# Design review: a nanobody against an oomycete peptidylprolyl isomerase

Target, a peptidylprolyl isomerase from Oomycota: MAPPHSPEAEHIELETTKPGDGTNFPKDGDTVRVHYIGKLADGTLFDSSRERGRTFEFLARVGAGQVIRGWDDGIKRMSKGQIARLALPPSFAYGEHGYPPIIPQHATLYFEIELLTYYTPPPRN

Starting nanobody (numbered sequentially, not by an antibody scheme): EVQLVESGGGVVQPGGSLRLSCAASGFTFRDYIMYWYRQAAGIERELIAAISRYGNTYYVDSVKGRFTISRDNSENTMYLQMNSLRAEDTGLYYCARQFVELAVLRTIPRPSSWGQGTLVTVSS

This is the structural model for those sequences.
């Protein structure tokens, strides 16, 4: 698949490669478990949970600060079992500064994400 | 139990070359980003080069074209080839490691472990 068009886009692009169940979507406050692969525009791999052989969990909450903005937005558009390719413009990723020394300034990031499961954690006391 | 041991420092004339090594143990080396920092007398440590687990490299401008970072995951060792050395390259050279799931973190993490350093002196 070619990357989404123009880097001037101010939204994430999401393309399904394997459908999810279409009914079980994570919501704010859920812990989400995924596999992912991350690449730069030139195809350079910068991270992969699949190569590490273990899943990644994070709290799905807008404004929580655990994950880059494009993941927060993207994961809520995915249902359980779905695999999607995401293109995140810099404003949804590491912005003008990047993440030296690995992610360049102004980089669009490309992910393939599999939403494995999610659960609502117990309330805090 | 995590250990990073730098070696290969020494005294060299301007224009000369040195090859530094960082021998790692106590962790899964291939999963970590590895860094070289240097510290000249009277200043803070500065990042000079980095290499990702997948071999992507980064260099500060002052060493680009002169220094080459590399890693050998089968030997749990990172290297810094230093060519065309200058007096301003004098300092203690440290390796450091960092584990991060780069795809997801909003904050820029700091290296989590350090070696004791190896001294490089460039003098005429």
């Amino acid at each position: 698949m070619a990357p989404p068009h123009s880097p001037e886009a101010e939204h994430i692009e999401l393309e399904t490669t394997k459908p999810g169940d279409g009914t079980n979507f994570p919501k704010d406050g859920d812990t989400v478990r995924v596999h992912y692969i991350g690449k730069l525009a030139d195809g350079t791999l910068f991270d992969s949970s699949r190569e590490r052989g273990r899943t990644f969990e994070f709290l799905a909450r807008v404004g929580a600060g655990q994950v880059i903005r494009g993941w927060d937005d993207g994961i809520k558009r995915m249902s359980k079992g779905q695999i999607a390719r995401l293109a995140l413009p810099p404003s949804f990723a590491y912005g003008e500064h990047g993440y030296p020394p690995i992610i360049p300034q102004h980089a669009t990031l490309y992910f393939e994400i599999e939403l494995l499961t999610y659960y609502t954690p117990p309330p805090r006391n | 139990e995590v250990q990073l041991v730098e070696s290969g420092g020494g005294v060299v004339q301007p224009g000369g070359s040195l090859r530094l090594s960082c021998a790692a143990s106590g962790f899964t080396f291939r999963d970590y980003i590895m860094y070289w920092y240097r510290q000249a007398a009277g200043i803070e440590r500065e990042l000079i080069a980095a290499i990702s687990r997948y071999g992507n490299t980064y260099y500060v401008d002052s060493v680009k074209g002169r220094f080459t970072i590399s890693r050998d995951n089968s030997e749990n060792t990172m290297y810094l080839q230093m060519n065309s050395l200058r007096a301003e390259d004098t300092g203690l050279y440290y390796c450091a490691r960092q584990f991060v799931e780069l795809a997801v973190l909003r904050t820029i993490p700091r290296p989590s472990s350090w070696g004791q350093g190896t001294l490089v002196t460039v003098s005429s």

However plausible, all structures and binding effects described here were computed, not measured.

## 1. Ala50Tyr

Ala50Tyr was predicted to harm binding to the target. In the starting design, the first incumbent, this CDR2 alanine rested against target Pro101. The variant could not be placed reliably on the target, perhaps because a phenol ring needed more room than the methyl it replaced. Alanine stayed.

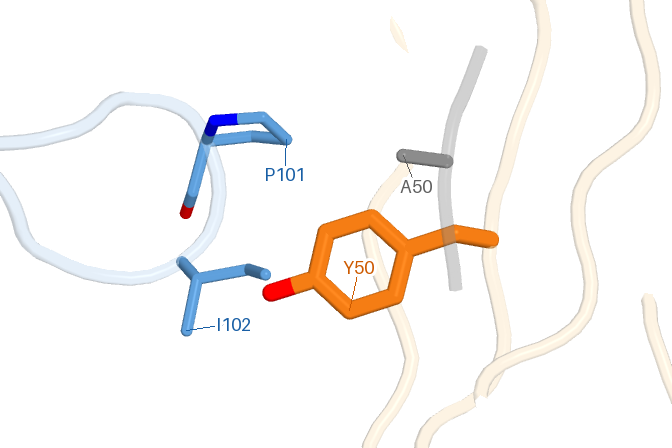
Ala50Tyr near target Pro101 and Ile102, with the old side chain gray, the new one orange and target residues blue. Here and below, any dashes link polar atoms that lie close in one sampled model; only those that persist from model to model count as bonds in the text.

## 2. Arg106Ser

Arg106Ser yielded a binder modelled as about equal to the incumbent. Arginine in CDR3 had lain against target Gly65 and Val67, whereas serine only grazed Gly65. Binder Ala103 traded packing with target Tyr36 and Phe111 for a backbone hydrogen bond to Ile68, so gains and losses may have cancelled. The mutation was not kept.

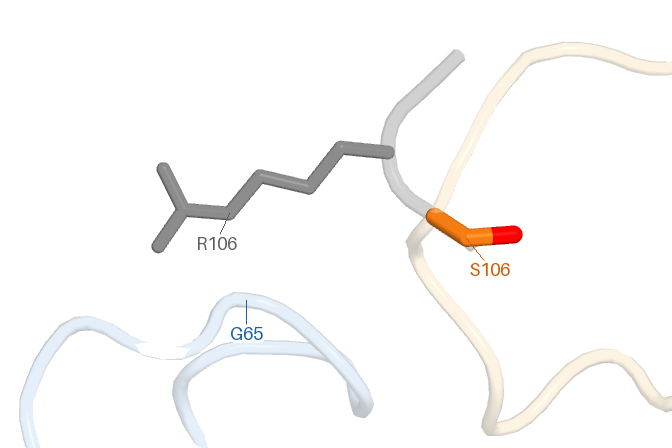
Arg106Ser beside target Gly65, with the old binder laid onto the new pose.

## 3. Arg106Glu

With Arg106Glu, the computed interface was worse than the incumbent's. Arginine's contacts with target Gly65 and Val67 gave way to an uncertain binding arrangement. Since neutral serine had been tolerated, the added negative charge seemed a likelier cause than the lost positive one. Arginine remained.

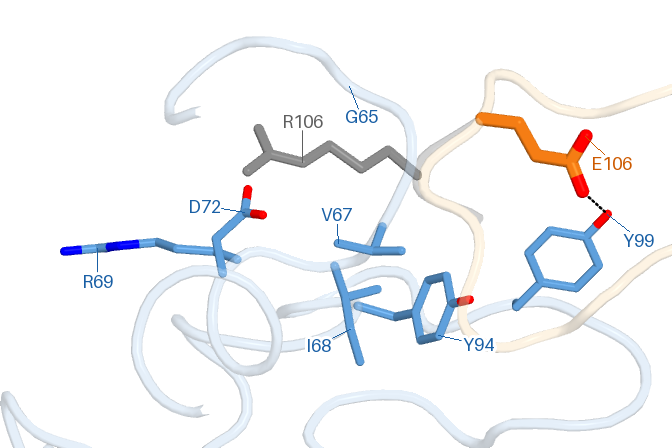
Arg106Glu among target residues including Gly65, Val67, Arg69 and Asp72.

## 4. Ser52Phe/Pro109Tyr

The predicted consequence of Ser52Phe/Pro109Tyr for complex formation was a loss. Ser52 in CDR2 had only brushed target Ile102, as Pro109 in CDR3 had target Tyr99. With aromatic rings at both positions, no dependable complex emerged. Crowding or a changed loop shape could explain this, but the mutations were not tested separately. Both were dropped.

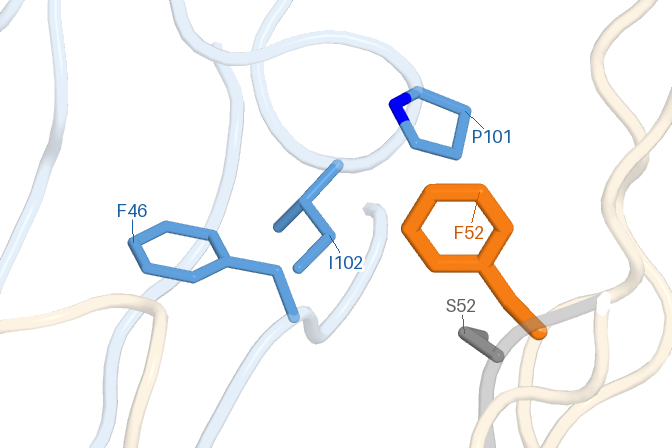
Ser52Phe with target Phe46, Pro101 and Ile102.

## 5. Gln98Trp

The Gln98Trp variant was compared with the incumbent, and its predicted binding was judged worse. Gln98, at the base of CDR3, had made marginal contact with target Tyr99. Tryptophan left the binder's placement unresolved, possibly because its bulk disturbed the loop. Glutamine was retained.

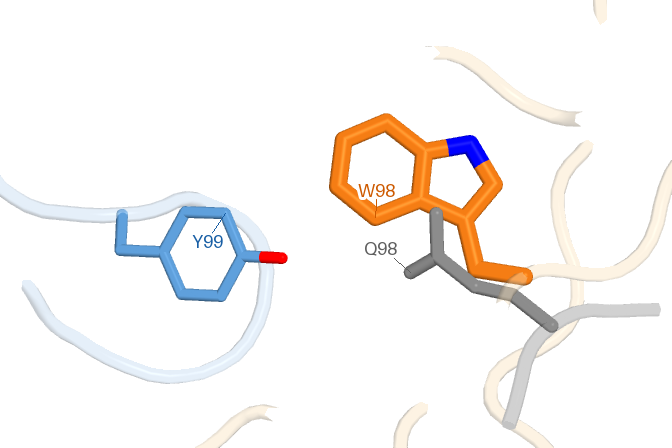
Gln98Trp next to target Tyr99.

## 6. Arg53Asp

In the prediction, Arg53Asp looked like a worse binder than the incumbent. Arg53 in CDR2 had sat near the like charge of target Arg52, yet reversing its charge produced no trustworthy complex. This part of the target also carried Asp47 and Glu51, so aspartate may have exchanged one repulsion for another. Arginine stayed.

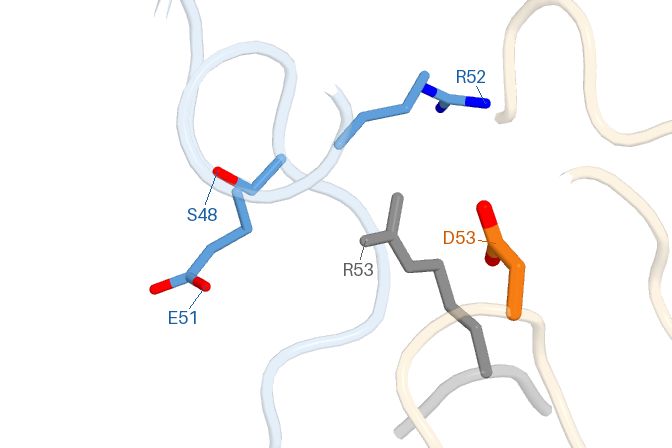
Arg53Asp with target Ser48, Glu51 and Arg52.

## 7. Tyr54Phe/Ile108Arg

Tyr54Phe/Ile108Arg was predicted to benefit binding. In CDR2, phenylalanine gave up tyrosine's hydrogen bond to the target Ser48 backbone but kept the ring against Leu45, Phe46, Asp47 and Glu51. In CDR3, the longer arginine preserved isoleucine's contact with target Tyr99 and also reached Tyr94. Elsewhere, binder Glu101 lost its salt bridge to target Arg52. Neither mutation could be credited alone, and both entered the new incumbent.

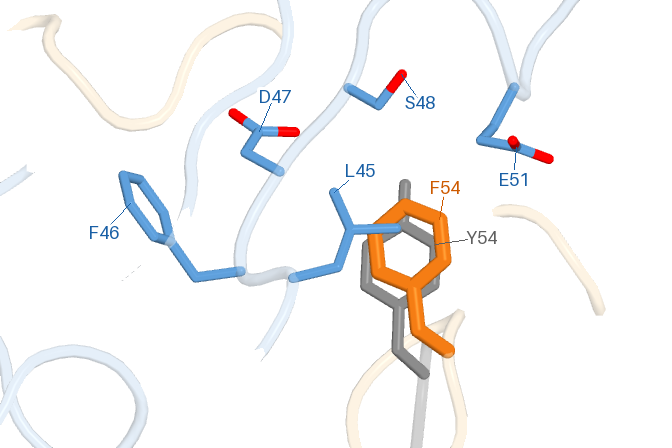
Tyr54Phe against target Leu45, Phe46, Asp47, Ser48 and Glu51.

## 8. Tyr58Pro

Tyr58Pro yielded a binder expected to hold the target more loosely. Either residue at this CDR2 position touched target Pro101, but with proline, binder Ala50 lost contact with that residue and binder Ile33 with target Ile102. Proline, lacking a backbone amide hydrogen, may have distorted the strand supporting this patch. Tyrosine was kept.

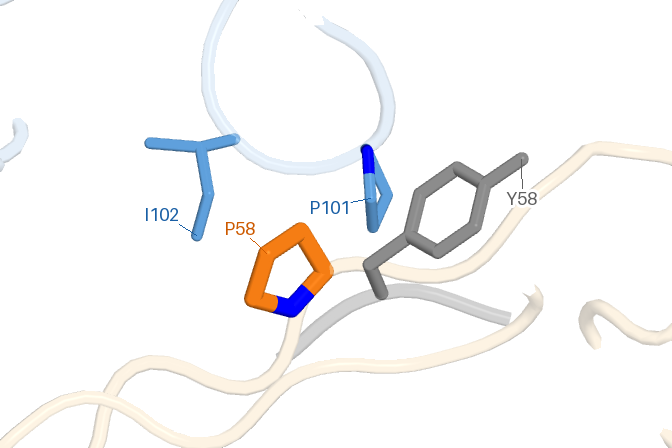
Tyr58Pro beside target Pro101 and Ile102.

## 9. Arg106Met

For Arg106Met, the modelled interface was poorer than the incumbent's. By now Arg106 lay along target Gln66 and Val67 and hydrogen-bonded to their backbone, whereas methionine found no lasting contact. Losing that attachment may have mattered in this background, although serine's earlier tolerance argued against a strict need for arginine. The incumbent stood.

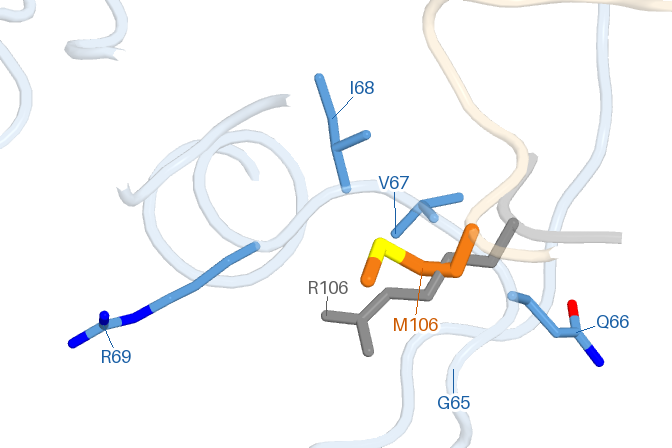
Arg106Met along the target stretch from Gly65 to Arg69.

## 10. Leu102Val

For complex formation, Leu102Val amounted to a predicted loss. Leucine in CDR3 had contacted target Tyr36 and Phe58. Valine instead met target Phe46, Asp47, Ile102 and Ile103, with backbone hydrogen bonds to Asp47 and Tyr94, while binder Ala103 lost its hold on target Phe46 and Asp47. These rearranged contacts did not clearly explain the result. Leucine remained.

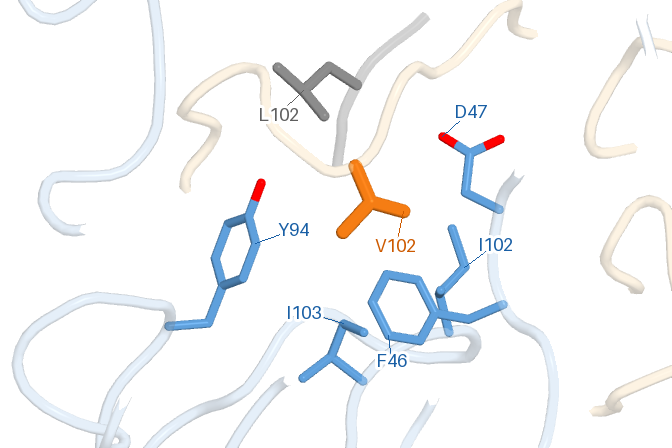
Leu102Val near target Phe46, Asp47 and Tyr94, with the old binder laid onto the new pose.

## 11. Ala103Pro

Set against the incumbent, Ala103Pro was judged better in predicted binding. Alanine in CDR3 had touched target Phe46 and Asp47, its backbone hydrogen-bonding to Asp47 and Tyr94. The binder shifted, and proline settled among target Tyr36, Phe56 and Trp71 with a backbone hydrogen bond to Ile68. Its compact, nonpolar ring plausibly suited this aromatic pocket and stiffened the loop. Proline was carried forward.

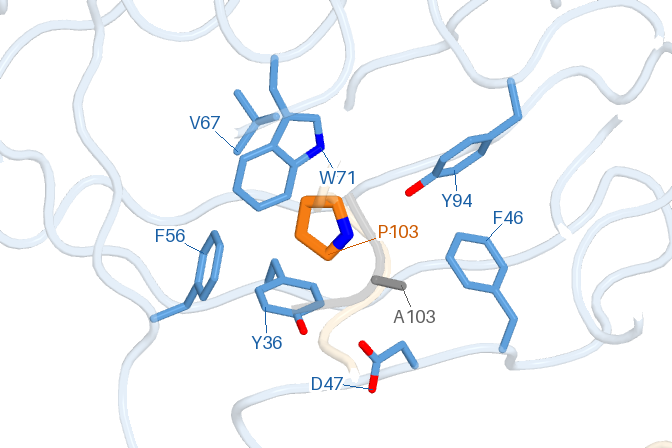
Ala103Pro among target residues including Tyr36, Phe46, Phe56 and Trp71.

## 12. Ala50Gln/Pro103Ile

As modelled, Ala50Gln/Pro103Ile looked like a far worse binder than the incumbent. Binder Ala50 had touched target Pro101 and binder Pro103 had occupied the aromatic pocket, but the variant had no convincing placement. Glutamine could have crowded the first site, or branched isoleucine fitted the second poorly. Neither was kept.

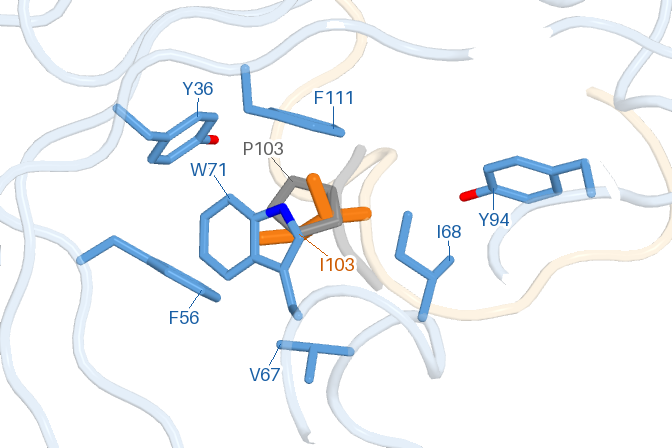
Pro103Ile with target residues including Tyr36, Phe56, Ile68 and Trp71.

## 13. Arg53Trp/Pro103Tyr

Arg53Trp/Pro103Tyr was predicted to be very harmful to binding. In the incumbent, Arg53 formed salt bridges with target Asp47 and Glu51, which tryptophan could not supply. Tyrosine may also have been too large for proline's pocket. Without a reliable structure or separate variants, the cause remained open. Both were discarded.

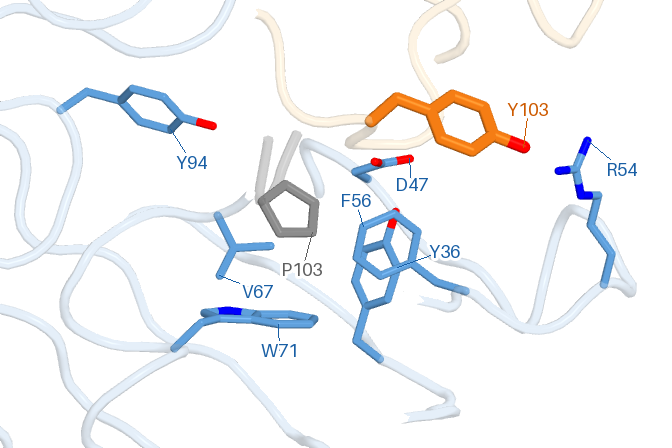
Pro103Tyr near target Tyr36, Phe56 and Trp71, with the variant laid onto the earlier design's pose.

## 14. Glu101Thr

Glu101Thr yielded a binder computed to be roughly equivalent to the incumbent. Threonine at this CDR3 position kept the contact with target Phe56 but lost glutamate's salt bridge to target Arg52, which binder Arg53 now leaned against. The bridge was apparently worth little, or its loss was offset. The incumbent was unchanged.

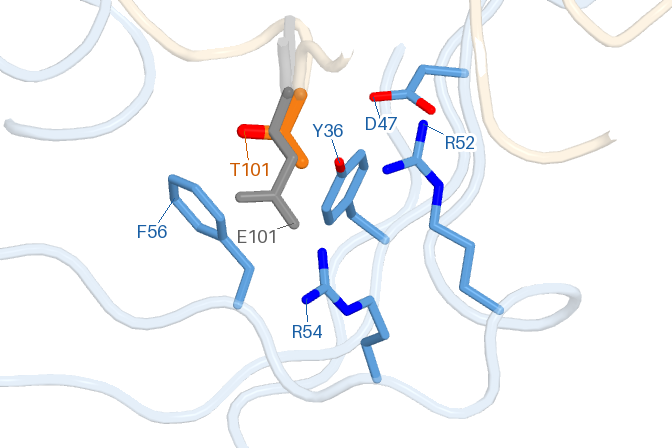
Glu101Thr with target residues including Tyr36, Arg52 and Phe56.

## 15. Arg53Gly/Pro103Thr

The predicted interface of Arg53Gly/Pro103Thr fell below the incumbent's. Glycine offered nothing in place of the salt bridges to target Asp47 and Glu51. The binder shifted, and threonine sat by target Phe46, hydrogen-bonding to Asp47 and Tyr94, without proline's contacts to Tyr36, Phe56 and Trp71. Either loss could have been responsible, and neither mutation was adopted.

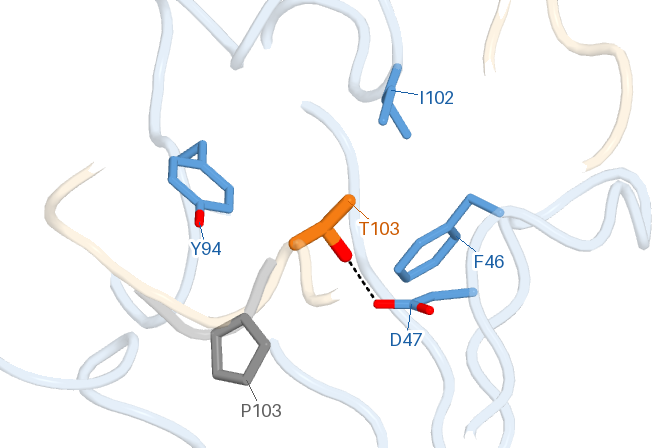
Pro103Thr near target Phe46, Asp47 and Tyr94, with the old binder laid onto the new pose.

## 16. Glu101Arg

The expected consequence of Glu101Arg for complex formation was a large gain. Where glutamate had paired with target Arg52 and touched Phe56, arginine lay against target Tyr36, Phe56 and Phe58, hydrogen-bonding to Tyr36 and the Phe56 backbone. Binder Asp31 in CDR1 took over the salt bridge to target Arg52. A long side chain tipped with hydrogen-bond donors seemed well suited to this aromatic surface. The variant became the incumbent.

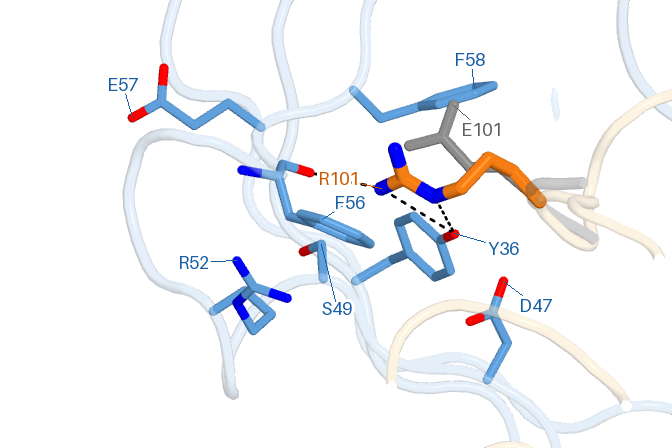
Glu101Arg with target residues including Tyr36, Arg52, Phe56 and Phe58.

## 17. Arg101Val

Arg101Val was weighed against the incumbent, and its predicted binding was judged far worse. Valine still touched target Tyr36, Phe56 and Phe58 but lacked arginine's hydrogen bonds, and binder Asp31 came away from target Phe56. Packing alone thus appeared insufficient, pointing to the guanidinium group's hydrogen bonds and perhaps its attraction to aromatic rings. Arginine stayed.

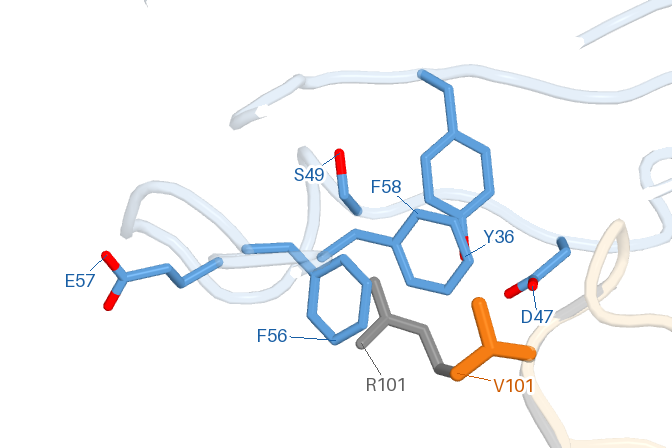
Arg101Val with target residues including Tyr36, Phe56 and Phe58.

## 18. Asn56Met/Arg101Tyr

In the prediction, Asn56Met/Arg101Tyr looked like a much weaker binder than the incumbent. In CDR2, methionine replaced asparagine's hydrogen bond to the target Leu45 backbone with packing against target Thr44 and Ile102. Tyrosine met target Tyr36, Arg52 and Phe56 but missed Phe58 and arginine's hydrogen bonds. This echoed the valine result, though methionine's share was unknown. Both were rejected.

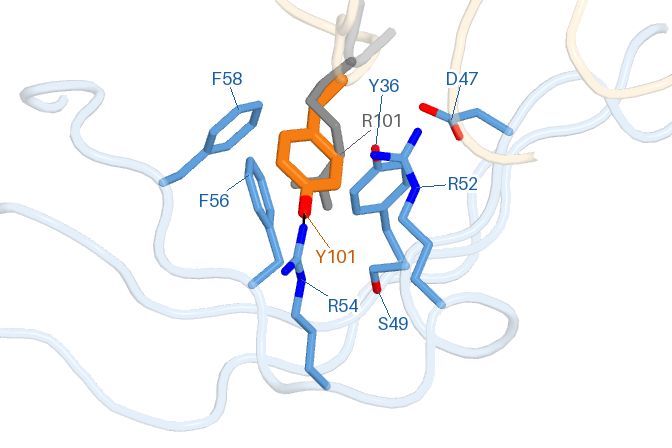
Arg101Tyr with target residues including Tyr36, Arg52, Phe56 and Phe58.

## The resulting design

The best design carried Tyr54Phe/Glu101Arg/Ala103Pro/Ile108Arg. It was predicted to bind far better than the start, and its interface was modelled with confidence.

Final sequence: EVQLVESGGGVVQPGGSLRLSCAASGFTFRDYIMYWYRQAAGIERELIAAISRFGNTYYVDSVKGRFTISRDNSENTMYLQMNSLRAEDTGLYYCARQFVRLPVLRTRPRPSSWGQGTLVTVSS

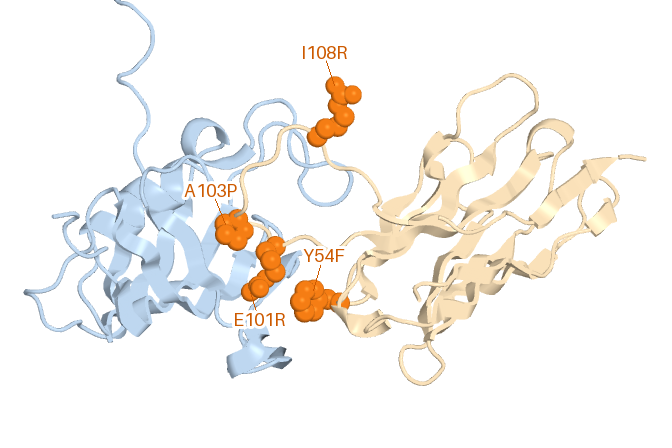
The whole final complex, with the target pale blue, the binder pale orange and side chains that differ from the start as orange spheres.

## What this target wants from a binder

The predictions favored a CDR3 seated in the target's aromatic pocket, with the clearest evidence at binder positions 101 and 103. Arginine at 101 combined packing and hydrogen bonding around target Tyr36, Phe56 and Phe58, which glutamate, threonine and valine did not match. Proline at 103 finished among target Tyr36, Phe58, Val67, Ile68 and Trp71, its backbone bonded to Ile68 and Tyr94. Between them, leucine was preferred to valine.

In CDR2, the favored design paired Arg53 with target Asp47 and Glu51, laid Phe54 along target Leu45 to Ser48, and hydrogen-bonded Asn56 to the target backbone. It kept a small Ala50 and set Tyr58 against target Pro101 and Ile102. Binder Phe54 and Arg108 were supported only as a pair, and Arg108 had no steady target contact in the final complex.

The predictions argued against acidic residues at binder positions 53 and 106, methionine at 106, proline at 58 and large aromatics at 50 and 98. Aromatics at 52 and 109, and every replacement of Pro103, also fared poorly, though only in double mutants. A nearby target charge was an unreliable guide: binder positions 53 and 101 both began close to target Arg52, yet at both the predictions preferred arginine to an acidic residue.